# Tuning a minibinder against a DksA/TraR zinc finger protein

Our target is a zinc finger DksA/TraR C4-type domain-containing protein from an unclassified Nocardioides.

Target sequence: MLLRRQEDPMRVHPGLSPAGLTQSGSGTIPPPDDGQLLERIAADLELAATAREAQLRALPPPTTPVAVAHRESVQRILQDIRAAQAELADGSYGSCRRCGARTDLARALSRPWAPLCGSCSAR

Starting binder: SRRLRRLARRLRRALREVLREFRRVERQLPGEILAADEIDIREDAREVLRAIERSPDPSEEVIAIIRRLLRQLRRAIRRILRRARRRAA

Every structure and effect we discuss is computed, and none is measured by experiment.

## E47P/I65E

We begin with the starting binder as our parent. Its Glu47 only grazes the target's Ala69, Ser73 and Arg76, while its Ile65 rests against Ala67 and His70. Variant E47P/I65E is predicted to be strongly affinity-lowering, and no reliable pose emerges. Proline may disrupt helix 2, and glutamate puts charge into a nonpolar contact, so either could be responsible.

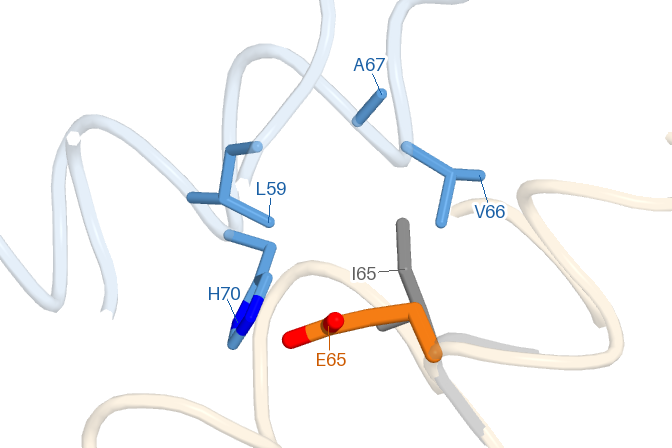
I65E on the parent's pose near target Val66, Ala67 and His70, with the old side chain gray, the new one orange and target residues blue. In every panel, a dashed line is a polar contact in that particular model; the description keeps to bonds found in a majority of the models.

## E61A/V62L

In binder helix 3, Glu61 hydrogen-bonds to the target's Thr63 and Thr64, and Val62 touches Thr64 and Val66. The predicted affinity of E61A/V62L comes out far behind the parent's. The model cannot place this binder with confidence. Lost hydrogen bonds, crowding by leucine, or both may be at work.

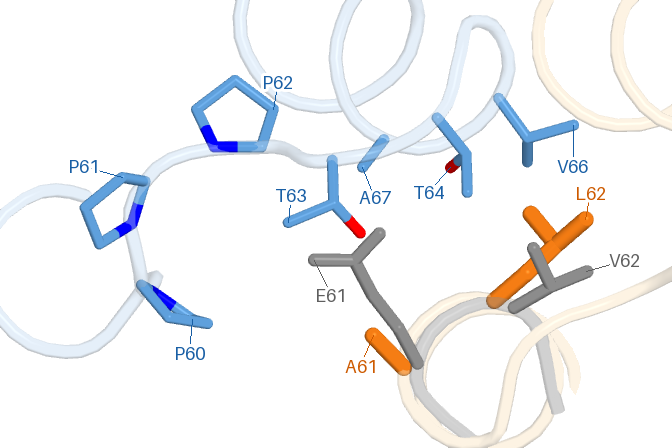
E61A/V62L on the parent's pose near target Thr63, Thr64 and Val66.

## I65A

Consider I65A, which trims the binder side chain lying on the target's Ala67 and His70. Predicted affinity falls sharply, and there is no dependable pose. This mutation stands alone, so we can infer that isoleucine's nonpolar bulk helps anchor helix 3.

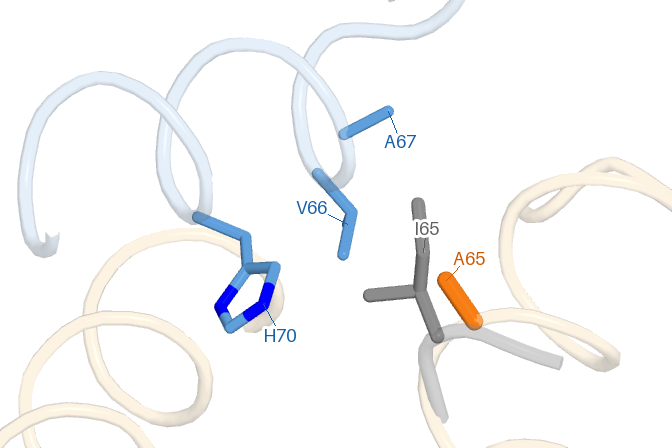
I65A beside target Val66, Ala67 and His70.

## D40E/D57H

The binder's Asp40, in helix 2, touches the target's Ile77 and hydrogen-bonds to Trp113, while its loop residue Asp57 brushes Thr64. D40E/D57H is predicted to bind more weakly than the parent. Glu40 gains a salt bridge to target Arg52, but His57 has no lasting contact, and the pose shifts, costing contacts with Arg111 and Ser73. The longer acid may fit only by displacing the binder.

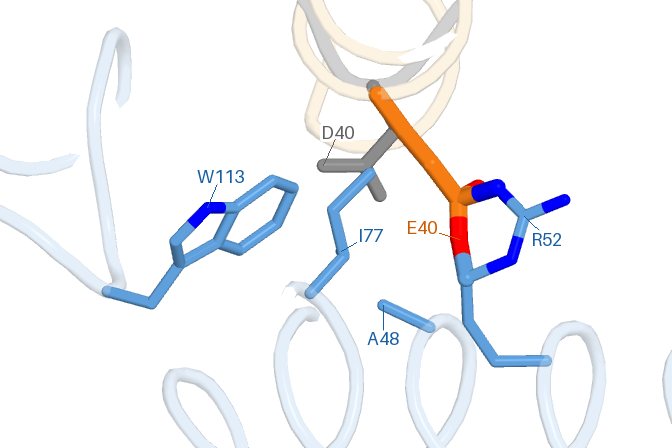
D40E near target Arg52, Ile77 and Trp113, with the parent laid onto the variant's pose.

## D37E/I52A

Two residues of binder helix 2 change here: Asp37, against the target's Trp113, and Ile52, against Val66. With D37E/I52A in place, predicted binding is stronger, and this becomes our parent. Glu37 finds no stable partner and Ala52 hardly reaches Val66, but the binder's Ile65 now meets that valine. Perhaps the smaller residue lets helix 3 settle, though we cannot credit either mutation alone.

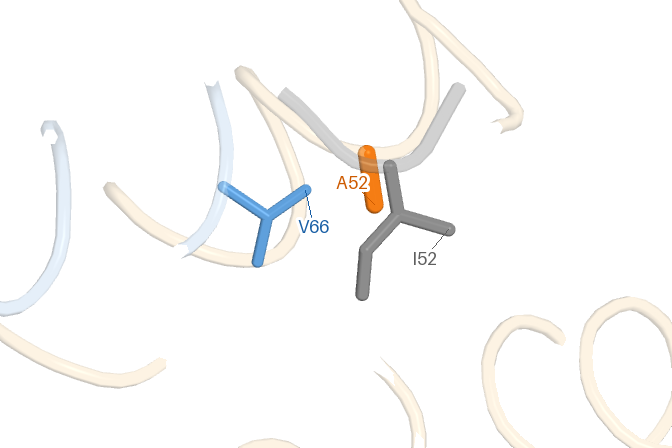
I52A beside target Val66.

## I33M/A36V

The binder's loop residue Ile33 skims the target's Ser110. Ala36, in helix 2, makes a backbone hydrogen bond with that serine and touches Trp113. Variant I33M/A36V is classed by prediction as strongly affinity-lowering. The pose moves, and neither new residue holds a contact. A branched valine may be too large for this close approach, although methionine could contribute.

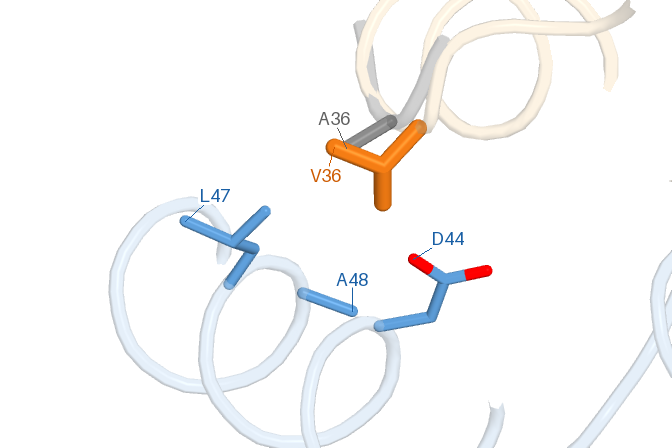
A36V near target Asp44, Leu47 and Ala48, with the parent laid onto the variant's pose.

## V48A/I65A

The binder's Val48 leans on the target's His70, and Ile65 now spans Val66, Ala67 and His70. Set against the parent, V48A/I65A comes out far behind in computed affinity, with no trustworthy pose. I65A does the same alone in the starting binder, so we learn little about Val48.

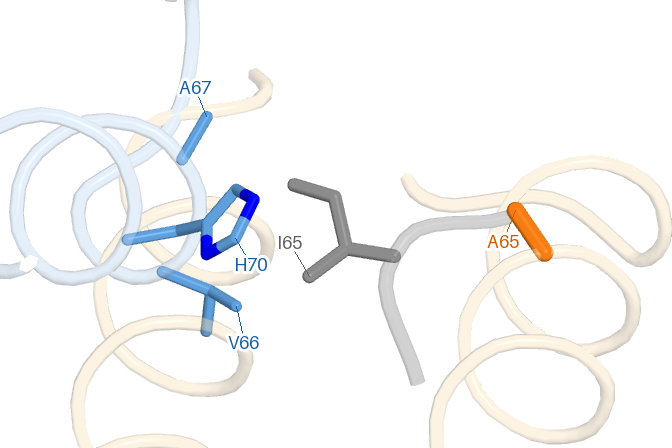
I65A on the parent's pose near target Val66, Ala67 and His70.

## A51L/E61R

Consider A51L/E61R. The binder's Ala51 sits against the target's Val66, and Glu61 hydrogen-bonds to both the backbone and the side chains of Thr63 and Thr64. Expected affinity is greatly lowered, and the binder's placement is uncertain. Leucine may crowd Val66, and arginine cannot accept hydrogen bonds as a carboxylate does.

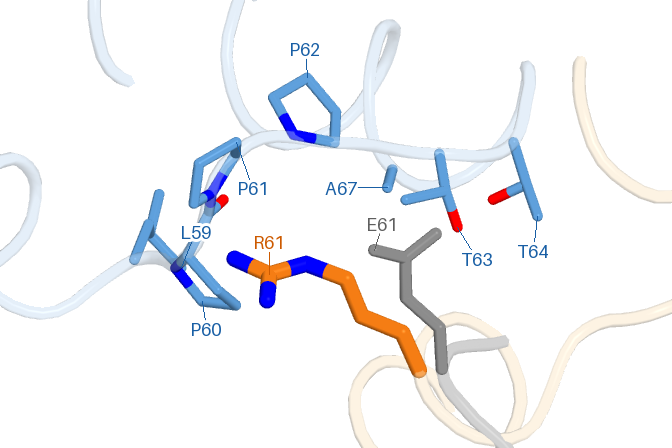
E61R on the parent's pose near target Pro62, Thr63, Thr64 and Ala67.

## S55K/E61H

Now we replace the binder's Ser55, a loop residue on the target's Pro65, together with Glu61, the partner of the two threonines. S55K/E61H is expected to bind far more weakly than the parent. Lys55 keeps the proline contact, while His61 leaves the threonines for target Pro60. Lost hydrogen bonding may matter, but so may the added bulk and positive charge.

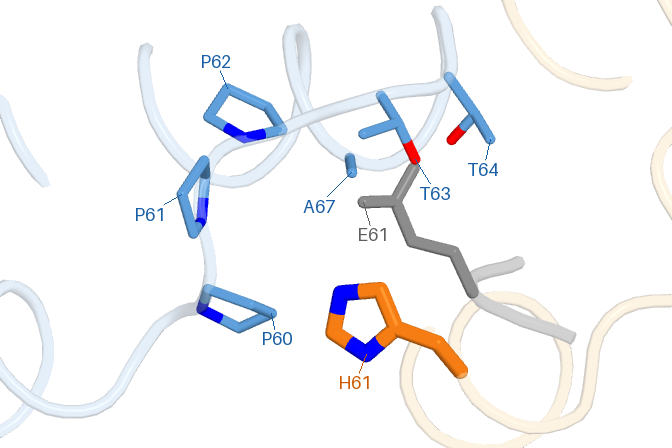
E61H near target Pro60, Thr63 and Thr64.

## A51V

This time the binder's Ala51, facing the target's Val66, changes alone. With A51V in place, modelled binding is weaker than the parent's. Valine reaches Pro65, Val66 and Ala69 on the target, yet the binder's Ser55 loses Pro65. The extra bulk probably holds the neighboring loop away, which would fit the leucine variant too.

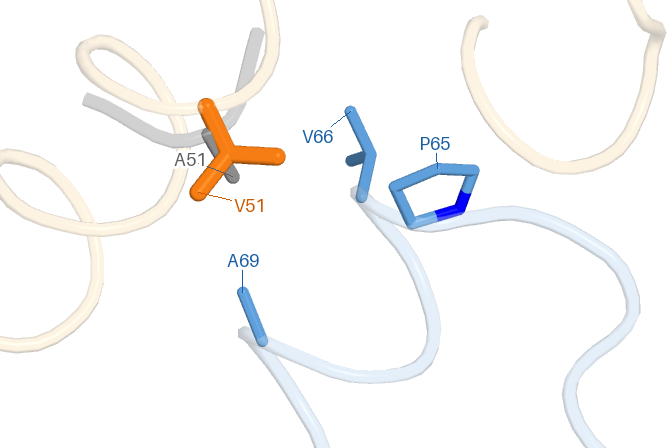
A51V beside target Pro65, Val66 and Ala69.

## D40A

We return to the binder's Asp40, which lies against the target's Ile77 and Trp113 and hydrogen-bonds to the latter. Variant D40A is predicted to be strongly affinity-enhancing, and we carry it forward as the parent. Ala40 touches target Arg52 and Trp113, and the binder's Ala36 trades its backbone hydrogen bond with Ser110 for one with the target's Asp44. Burying a carboxylate among these largely nonpolar neighbors probably costs more than it repays, consistent with the glutamate variant.

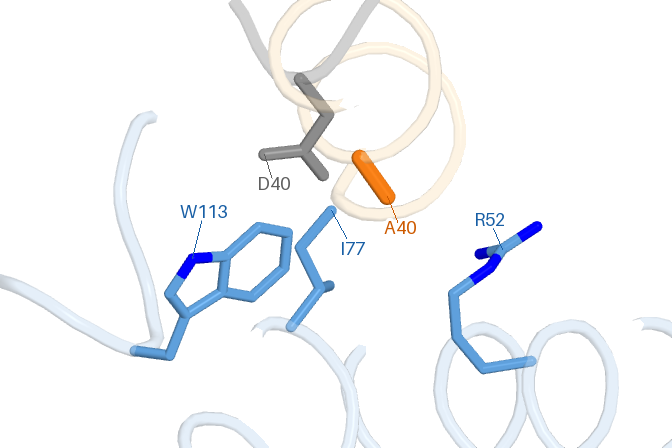
D40A among target Arg52, Ile77 and Trp113.

## G31D/D44Y

The binder's loop residue Gly31 lightly contacts the target's Leu109 and Ser110. Its own Asp44, in helix 2, hydrogen-bonds to His70 and Ser73. The predicted affinity of G31D/D44Y comes out behind the parent's. Asp31 only brushes Ser110. Tyr44 hydrogen-bonds to Gln55 and touches His70, Val74 and Ile77, but binder residues 32, 36 and 40 lose contacts. The ring may wedge the helix outward, or the loop may need glycine's flexibility.

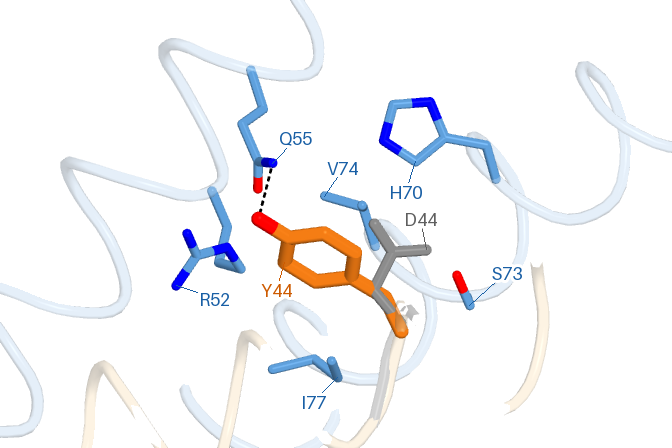
D44Y among target Gln55, His70, Val74 and Ile77.

## E37D

Consider E37D, which shortens a binder side chain that now forms a salt bridge with the target's Arg52. Predicted affinity is neither raised nor lowered appreciably, so we keep glutamate. Aspartate preserves the bridge, suggesting that either length can deliver the charge.

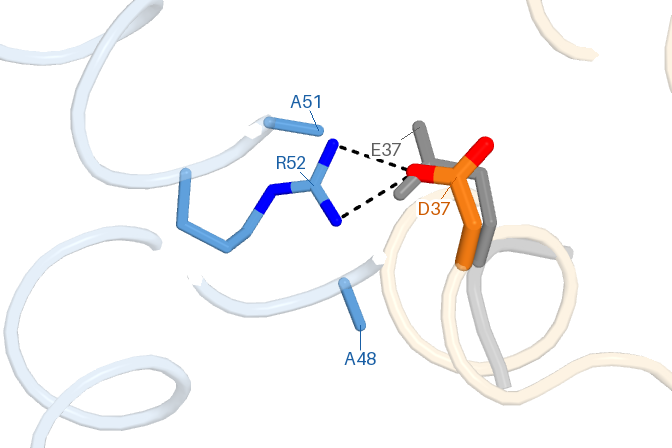
E37D near target Ala48, Ala51 and Arg52.

## D44S

Here the binder's Asp44, bonded to the target's His70 and Ser73, changes alone. D44S is expected to bind on par with the parent, which we retain. Serine keeps only the hydrogen bond to Ser73, so the charge and the His70 bond both appear dispensable.

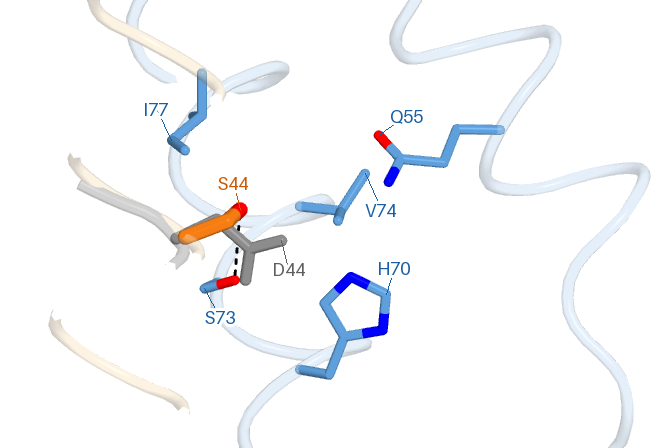
D44S near target His70 and Ser73.

## E37M/D44W

Next we replace two binder acids: Glu37, paired with the target's Arg52, and Asp44, bonded to His70 and Ser73. With E37M/D44W in place, computed binding is far weaker. The binder adopts a different pose, with Met37 by target Ala69, His70 and Ser73, and Trp44 on Pro65. Losing the salt bridge while adding a large ring probably makes the original fit untenable.

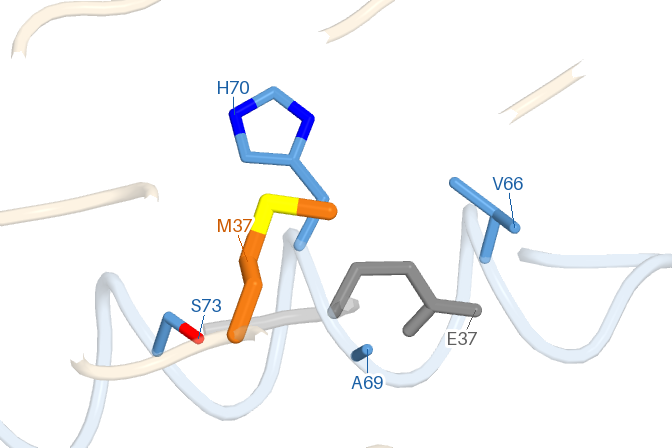
E37M near target Ala69, His70 and Ser73, with the parent laid onto the variant's pose.

## D44E/E61S

This pair alters the binder's Asp44, at the target's His70 and Ser73, and Glu61, at Thr63 and Thr64. Variant D44E/E61S is predicted to be affinity-preserving, and the parent stays. Ser61 scarcely reaches the threonines, while Glu44 forms a salt bridge with Arg52 and hydrogen-bonds to Gln55 and His70. A gain may offset a loss, or Glu61 may matter less than the earlier paired mutations suggest.

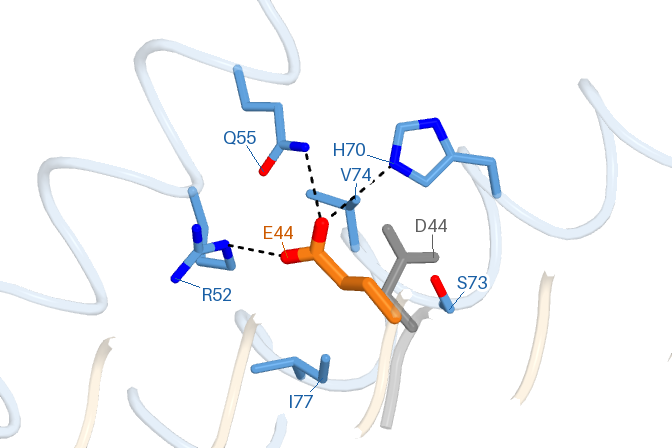
D44E near target Arg52, Gln55 and His70.

## S55I

The binder's Ser55 rests on the target's Pro65. The modelled affinity of S55I comes out even with the parent's, so serine remains. Isoleucine keeps the proline contact, with small gains and losses elsewhere. This loop position seems to have room for a nonpolar side chain without rewarding it.

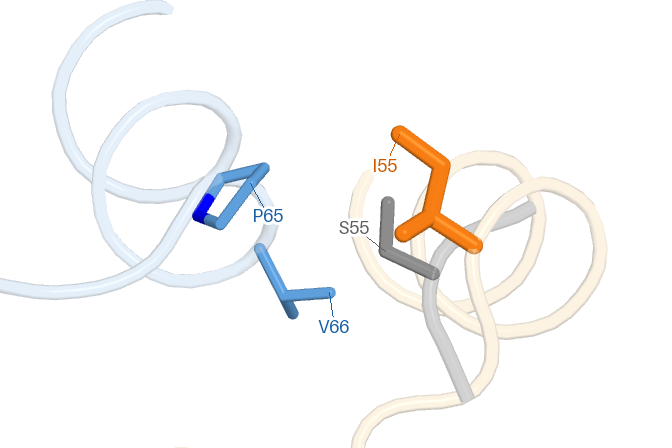
S55I beside target Pro65 and Val66.

## E47D/L69Y

Consider E47D/L69Y. The binder's Glu47 touches the target's Ser73, while Leu69, in helix 3, has no consistent partner. Predicted affinity is raised, giving us a new parent. Asp47 hydrogen-bonds to Ser73 and forms a salt bridge with Arg76. Tyr69 lies against His70 and hydrogen-bonds to it, as the binder's Asp44 lets go of that histidine. Both mutations plausibly help, but we cannot divide the credit.

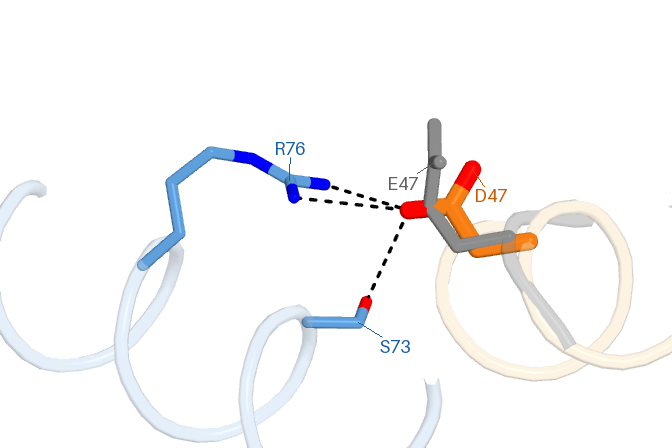
E47D beside target Ser73 and Arg76.

## V62W

The binder's Val62 nestles against the target's Thr64 and Val66. V62W is predicted to bind more weakly than the parent. Tryptophan keeps only Val66, and the distant backbone bond from binder Ala36 to target Asp44 disappears. A large side chain here may tilt the binder, in keeping with the earlier variant containing Leu62.

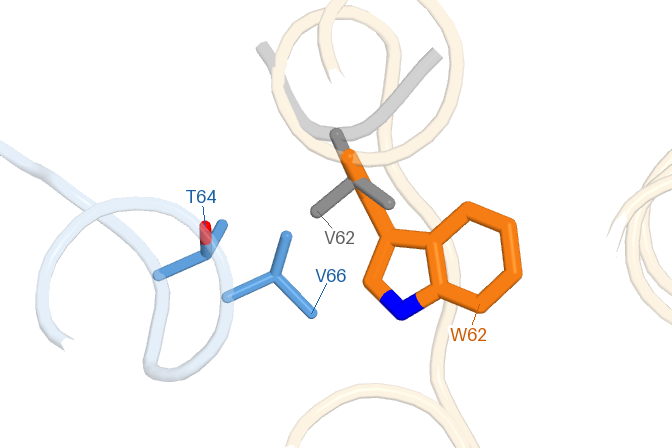
V62W beside target Thr64 and Val66.

## The resulting design

Our best design carries D37E/D40A/E47D/I52A/L69Y. Its modelled interface is confident, and its predicted binding is far stronger than the starting binder's.

Final sequence: SRRLRRLARRLRRALREVLREFRRVERQLPGEILAAEEIAIREDARDVLRAAERSPDPSEEVIAIIRRYLRQLRRAIRRILRRARRRAA

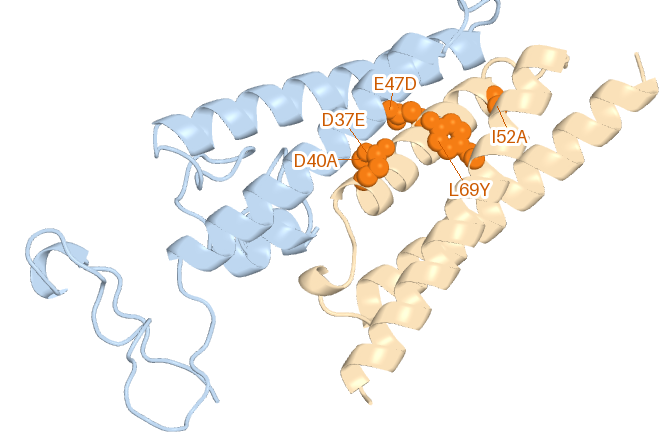
The final complex, with the target pale blue, the binder pale orange and side chains that differ from the start as orange spheres.

## What this target wants

The predictions favor a close nonpolar fit around the target's Val66, Ala67 and His70. The binder's Ile65 is the clearest anchor, flanked by Val48, a compact Val62 and a small Ala51. Tyr69 adds ring packing and a hydrogen bond at His70. At the target's Ile77 and Trp113, they favor alanine at binder position 40, the largest predicted gain, with a small Ala36 nearby.

Acids suit the places where the target offers a polar partner: binder position 37 at Arg52, position 47 at Ser73 and Arg76, and position 61 at Thr63 and Thr64, though serine at 61 is tolerated alongside Glu44. Position 44 accepts aspartate, serine or glutamate, and position 55 accepts serine or isoleucine.

The predictions disfavor shrinking Ile65, keeping an acid at 40 and enlarging 51 or 62. On the less certain evidence of paired mutations, they also disfavor valine at 36, aromatic rings at 44, proline at 47, and arginine or histidine at 61. Above all, they favor side chains that fit the space, since extra contacts at one position can cost others across the interface.